# A minibinder against the ribonuclease P protein component

A phenylalanine on a strand, flanked by arginines and lysines, is the most distinctive residue of this site on the ribonuclease P protein component from Desulfobacterales. The binder is a helical protein of 72 residues. All structures and outcomes here are model predictions, and none has been measured.

Target sequence: MRRTFTKTDRLRKSQEFKALSKKGKRHFSKLFIIICQKNNASRSRLGITVSKKVGKAVTRNRIKRIIRNFFRLNRHFLKESLDINVIARKASGEAEATAMCNQLEEWIKKVSDTRQE

Starting binder: HFTLSLGDLPRMGLDVRALFRIFGLKSAEEARLFVLSFMRSAEAEGYSYEEAAEAYHEFYDAKGMREAAARQ

Backbone model:
């Protein structure tokens, strides 16, 4: 299947981002800040935010593509439907794709693990 | 634990009126608690105060960029 994101896969409205920013759980890494929260929809929705301070348009678009591809390939590991905003930190502008994917994997493992120690 | 006073917001370069608009907050005290909540989340992940403040600025700048980009 070669389809990219559809409208239903994207977090799109300003009010949705605002609500997520206020109430979502926050996950921190060197390359990303990831805000996520359970939603009432049947599918997870992804927002990607890359500030101009991260880099030029080519760099910002590359980061977005890496994150979208990761989400498309790995969203089946999410046990609940989530609203997600992935915020690229400044360091992501010079990061290798492998480093970005590793940090996204760490996040997805954390949100998929329901055991508490 | 991290603390944050109302006076700390301008010292961090945070404009309270922008926080109202960007995050839908209704008072200076609500803004203080919101920023503090974020910084304590970072503290729980092992961040220093300075690292948490830096992360908050990146979070804040990203929200402002998201608002501007929504016009596309």
């Amino acid at each position: 299947m070669r389809r990219t994101f559809t409208k239903t896969d994207r977090l799109r409205k300003s009010q949705e981002f605002k609500a997520l920013s206020k109430k979502g759980k926050r996950h921190f890494s060197k390359l990303f800040i990831i805000i996520c929260q359970k939603n009432n929809a049947s599918r997870s929705r992804l927002g990607i935010t890359v500030s101009k301070k991260v880099g030029k348009a080519v760099t910002r678009n590359r980061i977005k593509r890496i994150i979208r591809n990761f989400f498309r390939l790995n969203r089946h590991f999410l046990k609940e439907s989530l609203d997600i905003n992935v915020i690229a930190r400044k360091a992501s502008g010079e990061a290798e794709a492998t480093a970005m994917c590793n940090q996204l994997e760490e996040w997805i493992k954390k949100v998929s693990d329901t055991r508490q120690e | 634990h991290f603390t944050l006073s109302l006076g700390d917001l301008p010292r961090m370069g945070l404009d309270v009126r922008a926080l109202f608009r960007i995050f839908g907050l209704k008072s200076a005290e609500e803004a203080r608690l919101f920023v503090l909540s974020f910084m304590r989340s970072a503290e729980a992940e092992g961040y220093s105060y300075e690292e948490a403040a830096e992360a908050y600025h990146e979070f804040y700048d990203a929200k402002g960029m998201r608002e501007a980009a929504a016009r596309q």

At the start, binder helix 3 covers that phenylalanine, Phe28, and the target's neighbouring Arg26. Binder helix 4 reaches target residues including Phe17, Thr49, Lys53, Ile87 and Arg89. Each design makes one edit to the binder, working from the best design so far.

## 1. Glu58His

Here Glu58His is examined, replacing a helix 4 glutamate that forms a salt bridge with target Arg89 and a hydrogen bond to the backbone of target Lys90. Predicted binding is greatly diminished, and the edit is dropped.

Histidine keeps that backbone bond and adds hydrogen bonds to target Ser51 and Ala88. Although binder Glu54 now pairs with Arg89, binder Tyr47 loses its bond to that arginine. The new contacts apparently cannot replace a negative charge at position 58.

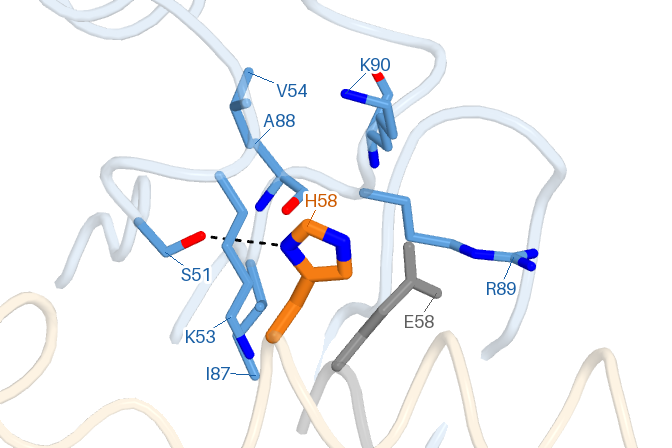
Glu58His near target Ser51, Ala88, Arg89 and Lys90, with the old side chain gray, the new one orange and target residues blue. Throughout, dashed lines are the polar contacts of just the one model drawn; the description keeps to bonds found in a majority of the models.

## 2. Ser41Thr

Ser41Thr adds a methyl group to a helix 3 serine that hydrogen-bonds to target Arg26 and rests against target Phe28. The edit is predicted to render the binder less potent, so serine stays.

Threonine touches both residues but loses the hydrogen bond, perhaps because branching turns its hydroxyl away.

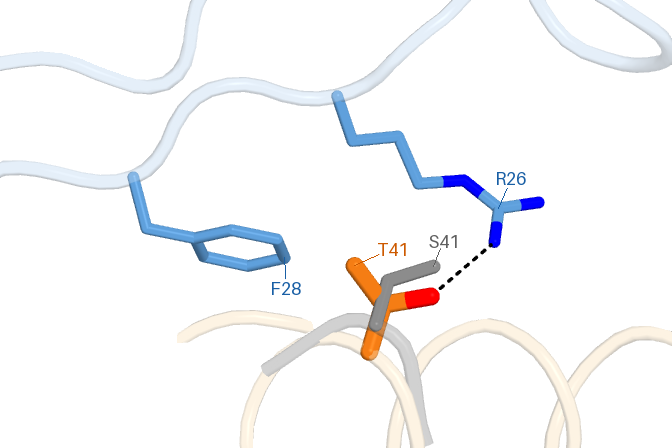
Ser41Thr beside target Arg26 and Phe28.

## 3. Glu67Asp

Glu67Asp shortens a helix 4 side chain that hydrogen-bonds to target Ser14. The edit spares predicted affinity, but brings no gain and is not kept.

Aspartate makes no lasting target contact, suggesting that the bond contributes little.

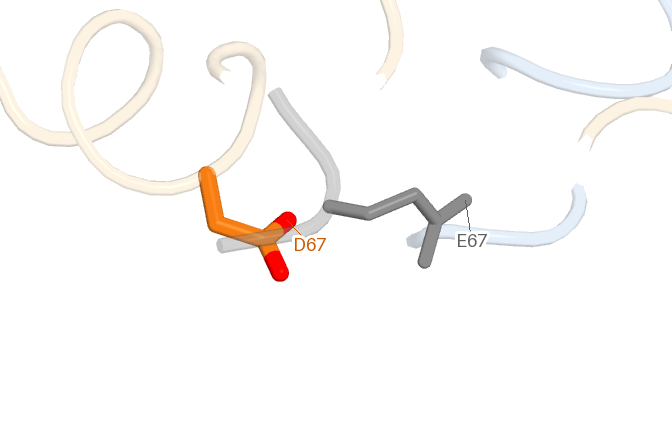
Glu67Asp, with the old binder laid onto the new pose and no target residue close enough to draw.

## 4. Phe34His

Phe34His changes a helix 3 ring lying against target Ser21 and Lys22. It is expected to leave binding about as it is, and phenylalanine stays.

Histidine only grazes target Ser21 and Arg26, so close packing here seems dispensable.

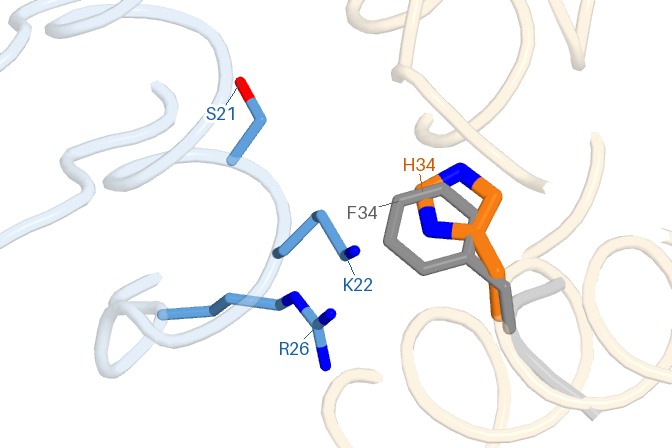
Phe34His near target Ser21, Lys22 and Arg26.

## 5. Phe38His

Phe38His makes the same exchange one turn along, where the ring meets target Arg26 and Phe28. Against the best design so far, predicted binding is far weaker, and the edit is discarded.

Histidine still meets both residues, but binder Ser37 and Ser41 each lose a hydrogen bond to Arg26, and binder Tyr47 loses one to target Arg89. The larger, hydrophobic ring probably supports this surrounding network.

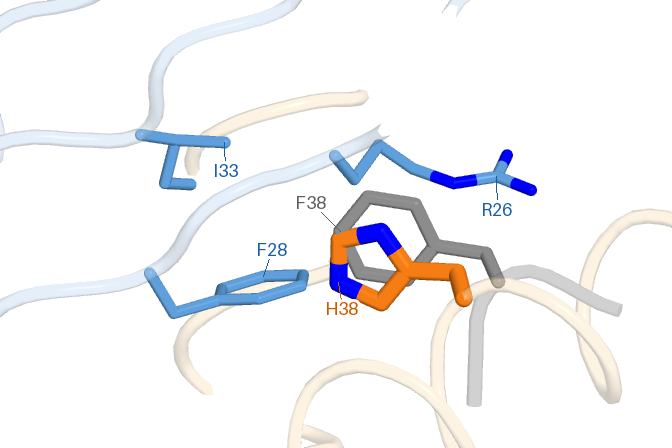
Phe38His among target Arg26, Phe28 and Ile33.

## 6. Ala42Leu

Here Ala42Leu enlarges a helix 3 residue that touches target Phe28. Predicted binding is essentially unaffected, and alanine stays.

Leucine contacts Phe28 while binder Tyr47 and Ala55 lose touch with it, so the extra bulk may simply trade one contact for others.

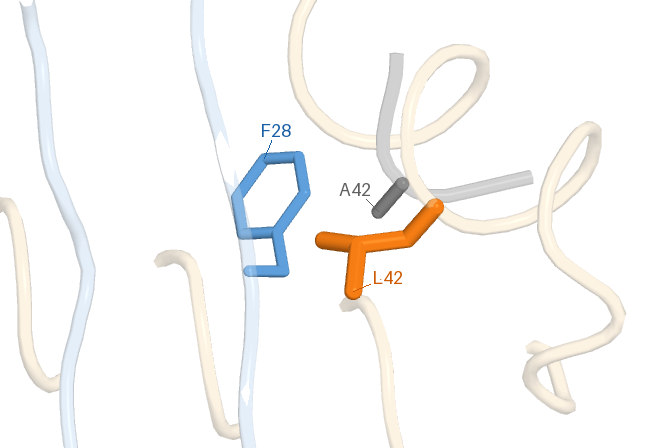
Ala42Leu beside target Phe28.

## 7. Glu58Asp

Glu58Asp shortens the acid that pairs with target Arg89 and bonds to the backbone of target Lys90. In the prediction it renders the binder more potent, making this the best design so far.

Aspartate keeps the salt bridge and gives up the backbone bond. Binder Asp61 now leans on target Lys53, and binder Lys63 leaves target Phe17 to bond with target Ser21 and Asn85. A shorter acid may seat helix 4 better while preserving the charge that histidine lacks.

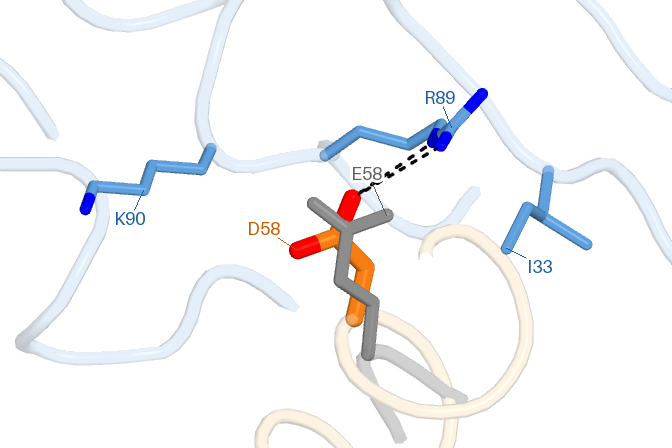
Glu58Asp near target Ile33, Arg89 and Lys90.

## 8. Ser41Trp

Ser41Trp puts a double ring in place of the serine that bonds to target Arg26 and touches target Phe28. The edit severely compromises predicted affinity and is dropped.

The modelled pose is too uncertain for contacts to be assigned. Crowding is a plausible cause, given how closely serine already fits.

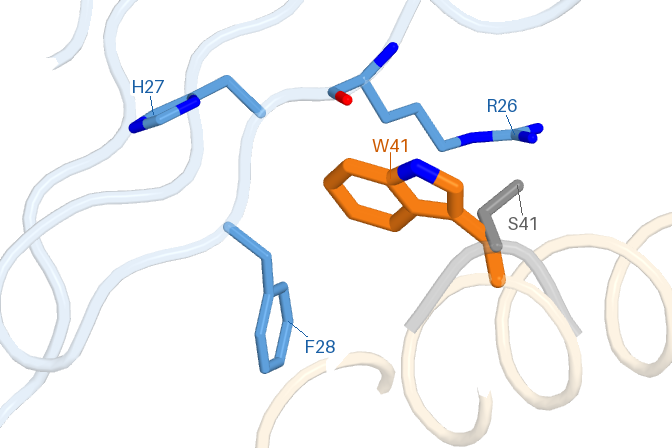
Ser41Trp with target Arg26, His27 and Phe28.

## 9. Lys63Glu

Lys63Glu reverses the charge of the helix 4 residue now hydrogen-bonded to target Ser21 and Asn85. It is expected to improve binding and is carried forward with Glu58Asp.

Glutamate keeps both partners, although binder Glu67 loses a salt bridge to target Lys18. The gain probably reflects a better charge match with this basic surface.

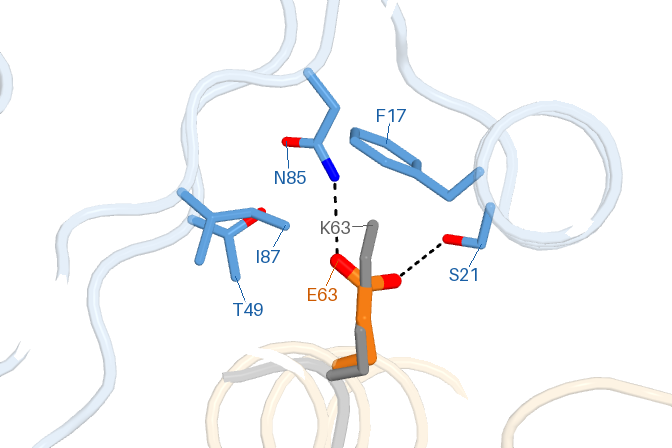
Lys63Glu among target Phe17, Ser21, Thr49, Asn85 and Ile87.

## 10. Arg21Trp

Arg21Trp alters a helix 2 residue whose backbone hydrogen-bonds to target Lys18. Compared with the best design so far, predicted binding is about equivalent, so arginine stays.

Tryptophan merely brushes Lys18, while binder Glu67 regains its salt bridge to that lysine. The large ring seems to find little surface to cover.

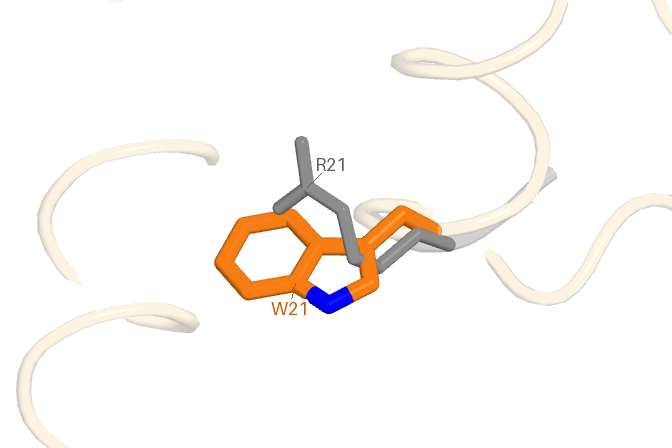
Arg21Trp, with no target residue near enough to show.

## 11. Tyr56Phe

Here Tyr56Phe removes the hydroxyl from a helix 4 residue with no stable target contact. Predicted binding is enhanced, and the edit joins the two already kept.

Phenylalanine makes no stable target contact either. Elsewhere, binder Phe38 gains contact with target Ile33 and binder Met65 with target Lys52, while binder Glu63 loses its bond to target Ser21. No direct contact explains the gain, though a change in the binder's own packing might.

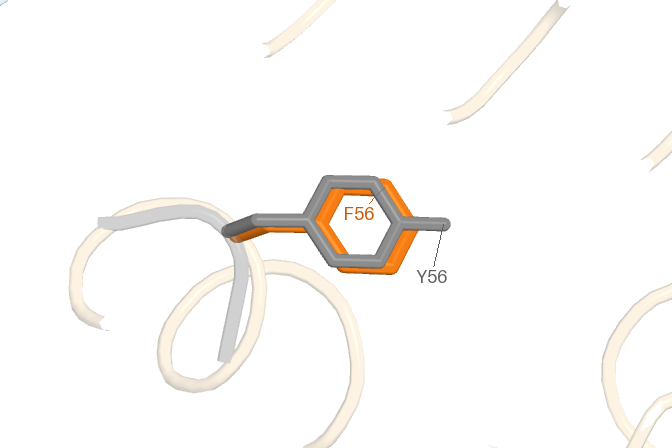
Tyr56Phe, with no target residue within drawing range.

## 12. Ala42Arg

Ala42Arg places a long, positive side chain where alanine touches target Phe28. It is predicted to render the binder far less potent and is discarded.

Arginine still meets Phe28, but the backbone bonds from binder Arg21 to target Lys18 and from binder Ser37 to target Arg26 disappear. Since leucine is tolerated, added positive charge is a likelier cause than bulk alone.

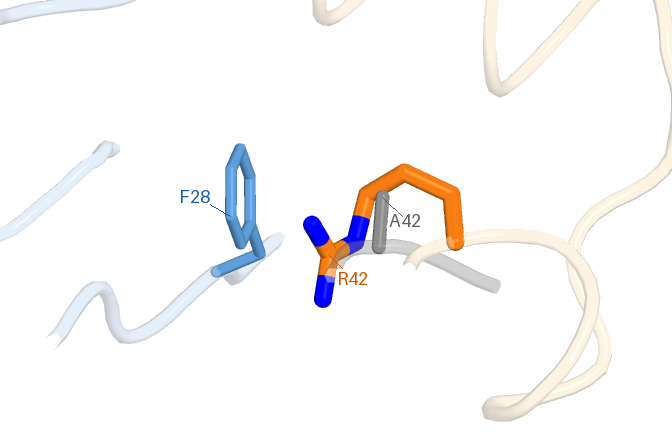
Ala42Arg beside target Phe28.

## 13. Phe23Asp

Phe23Asp replaces a helix 2 ring resting on target Ser21 with a small acid. The edit compromises predicted affinity, so phenylalanine stays.

Aspartate touches target Lys18 instead, while binder Phe34 loses contact with target Lys22 and binder Glu63 loses its bond to target Asn85. Even beside a lysine, negative charge appears a poor substitute for the ring's packing.

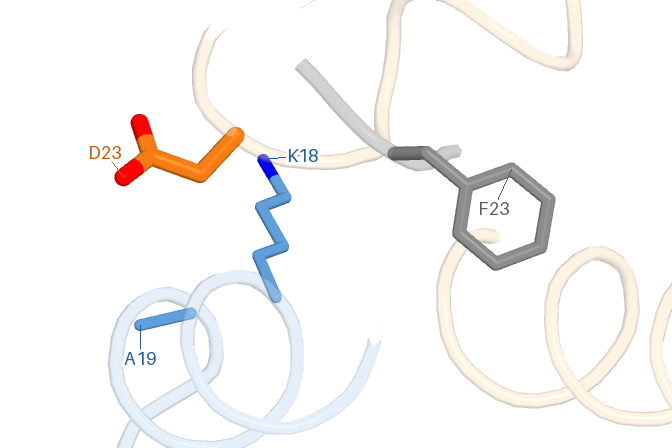
Phe23Asp near target Lys18 and Ala19, with the old binder laid onto the new pose.

## 14. His57Leu

His57Leu changes a helix 4 residue that only skims target Lys53. It is expected to leave binding much as it is, and is not adopted.

Leucine has no persistent target contact. Binder Asp58 loses a salt bridge to Lys53 while binder Asp61 gains a bond to target Ser51, shifts that may offset each other.

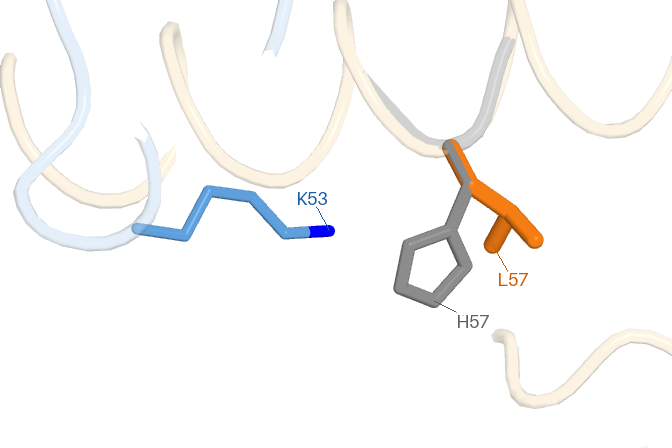
His57Leu near target Lys53.

## 15. Ser41Asp

Ser41Asp introduces an acid where serine bonds to target Arg26 and touches target Phe28. Against the best design so far, computed binding is about equivalent, and serine stays.

Aspartate forms a salt bridge with Arg26, but binder Ser37 loses its backbone bond to that arginine. Together with threonine and tryptophan, this suggests that the position suits a small residue that keeps a polar link to Arg26.

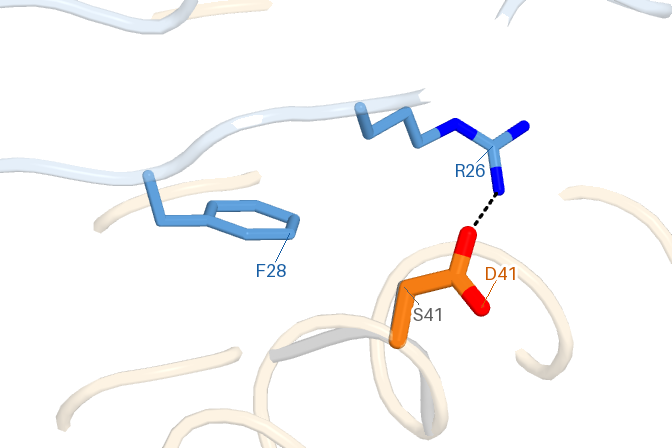
Ser41Asp beside target Arg26 and Phe28.

## 16. Asp61Glu

Here Asp61Glu lengthens a helix 4 acid paired with target Lys53. Modelled binding is essentially unaffected, so aspartate stays.

Glutamate retains both the packing and the salt bridge, presumably because the flexible lysine accommodates either length.

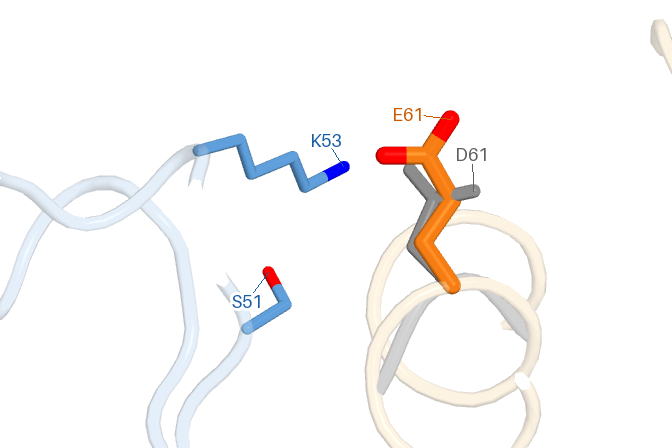
Asp61Glu near target Ser51 and Lys53.

## 17. Arg21Glu

Arg21Glu reverses the charge of the residue whose backbone bonds to target Lys18. The binder is predicted to be about equally potent, and the edit is not kept.

The backbone bond survives. Binder Glu67 gains a salt bridge to Lys18 as binder Asp58 loses one to target Lys53. With three very different side chains performing alike, identity seems to matter little here.

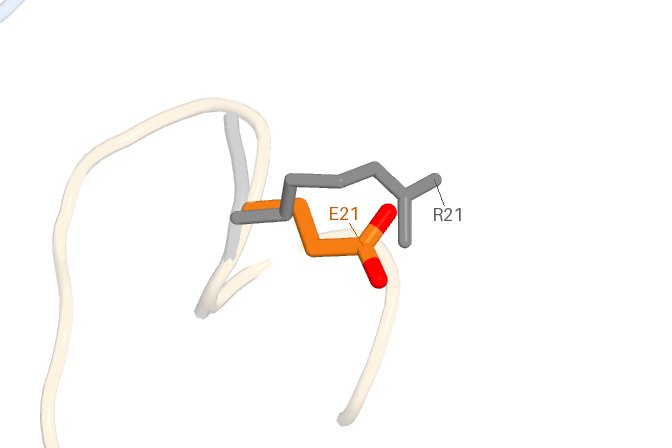
Arg21Glu, with no target residue close enough to appear.

## 18. Met65Glu

Met65Glu replaces a helix 4 methionine lying against Ser51 and Lys52 of the target. The edit boosts predicted affinity and is kept.

Glutamate preserves both contacts and adds hydrogen bonds to Ser51 and the Lys52 backbone. These residues sit where a target loop enters a helix, a setting whose exposed hydrogen-bond donors probably suit a carboxylate.

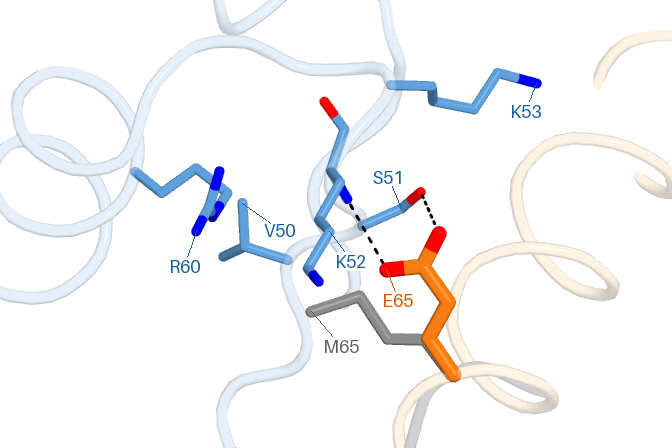
Met65Glu among target Val50, Ser51, Lys52, Lys53 and Arg60.

## What the target wants from a binder

The best design overall is design 18, carrying Tyr56Phe/Glu58Asp/Lys63Glu/Met65Glu. It is predicted to bind far better than the start, with a confidently modelled interface.

Final binder: HFTLSLGDLPRMGLDVRALFRIFGLKSAEEARLFVLSFMRSAEAEGYSYEEAAEAFHDFYDAEGEREAAARQ

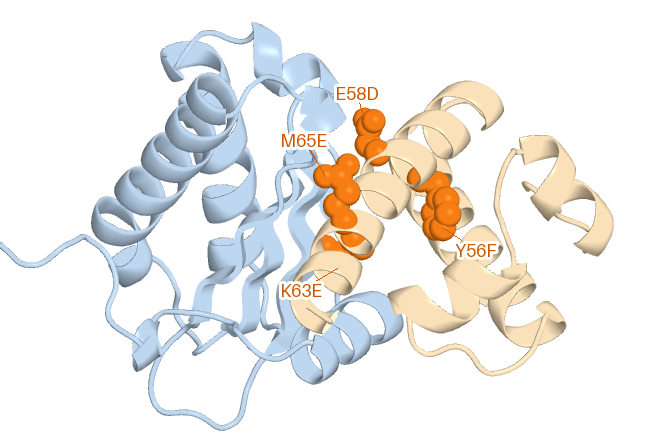
The final complex, with the target pale blue, the binder pale orange and side chains that differ from the start as orange spheres.

Around target Arg26 and Phe28, the predictions favor phenylalanine at binder position 38, serine or aspartate at 41, and alanine or leucine at 42. They also favor binder Phe23 against target Ser21 and, apparently indirectly, binder Phe56. Binder Tyr47, Phe59 and Arg66 each touch several target residues, but no edit tests them.

Along binder helix 4, the predictions favor well-placed acids: Asp58 for target Arg89 and Lys53, Glu63 for target Thr49 and Asn85, and Glu65 for target Ser51 and Lys52. Either acid serves at binder position 61, while positions 21, 34, 57 and 67 tolerate the edits tried. The binder changes predicted to do harm, and so to avoid, are histidine at 38 or 58, threonine or tryptophan at 41, arginine at 42, and aspartate at 23.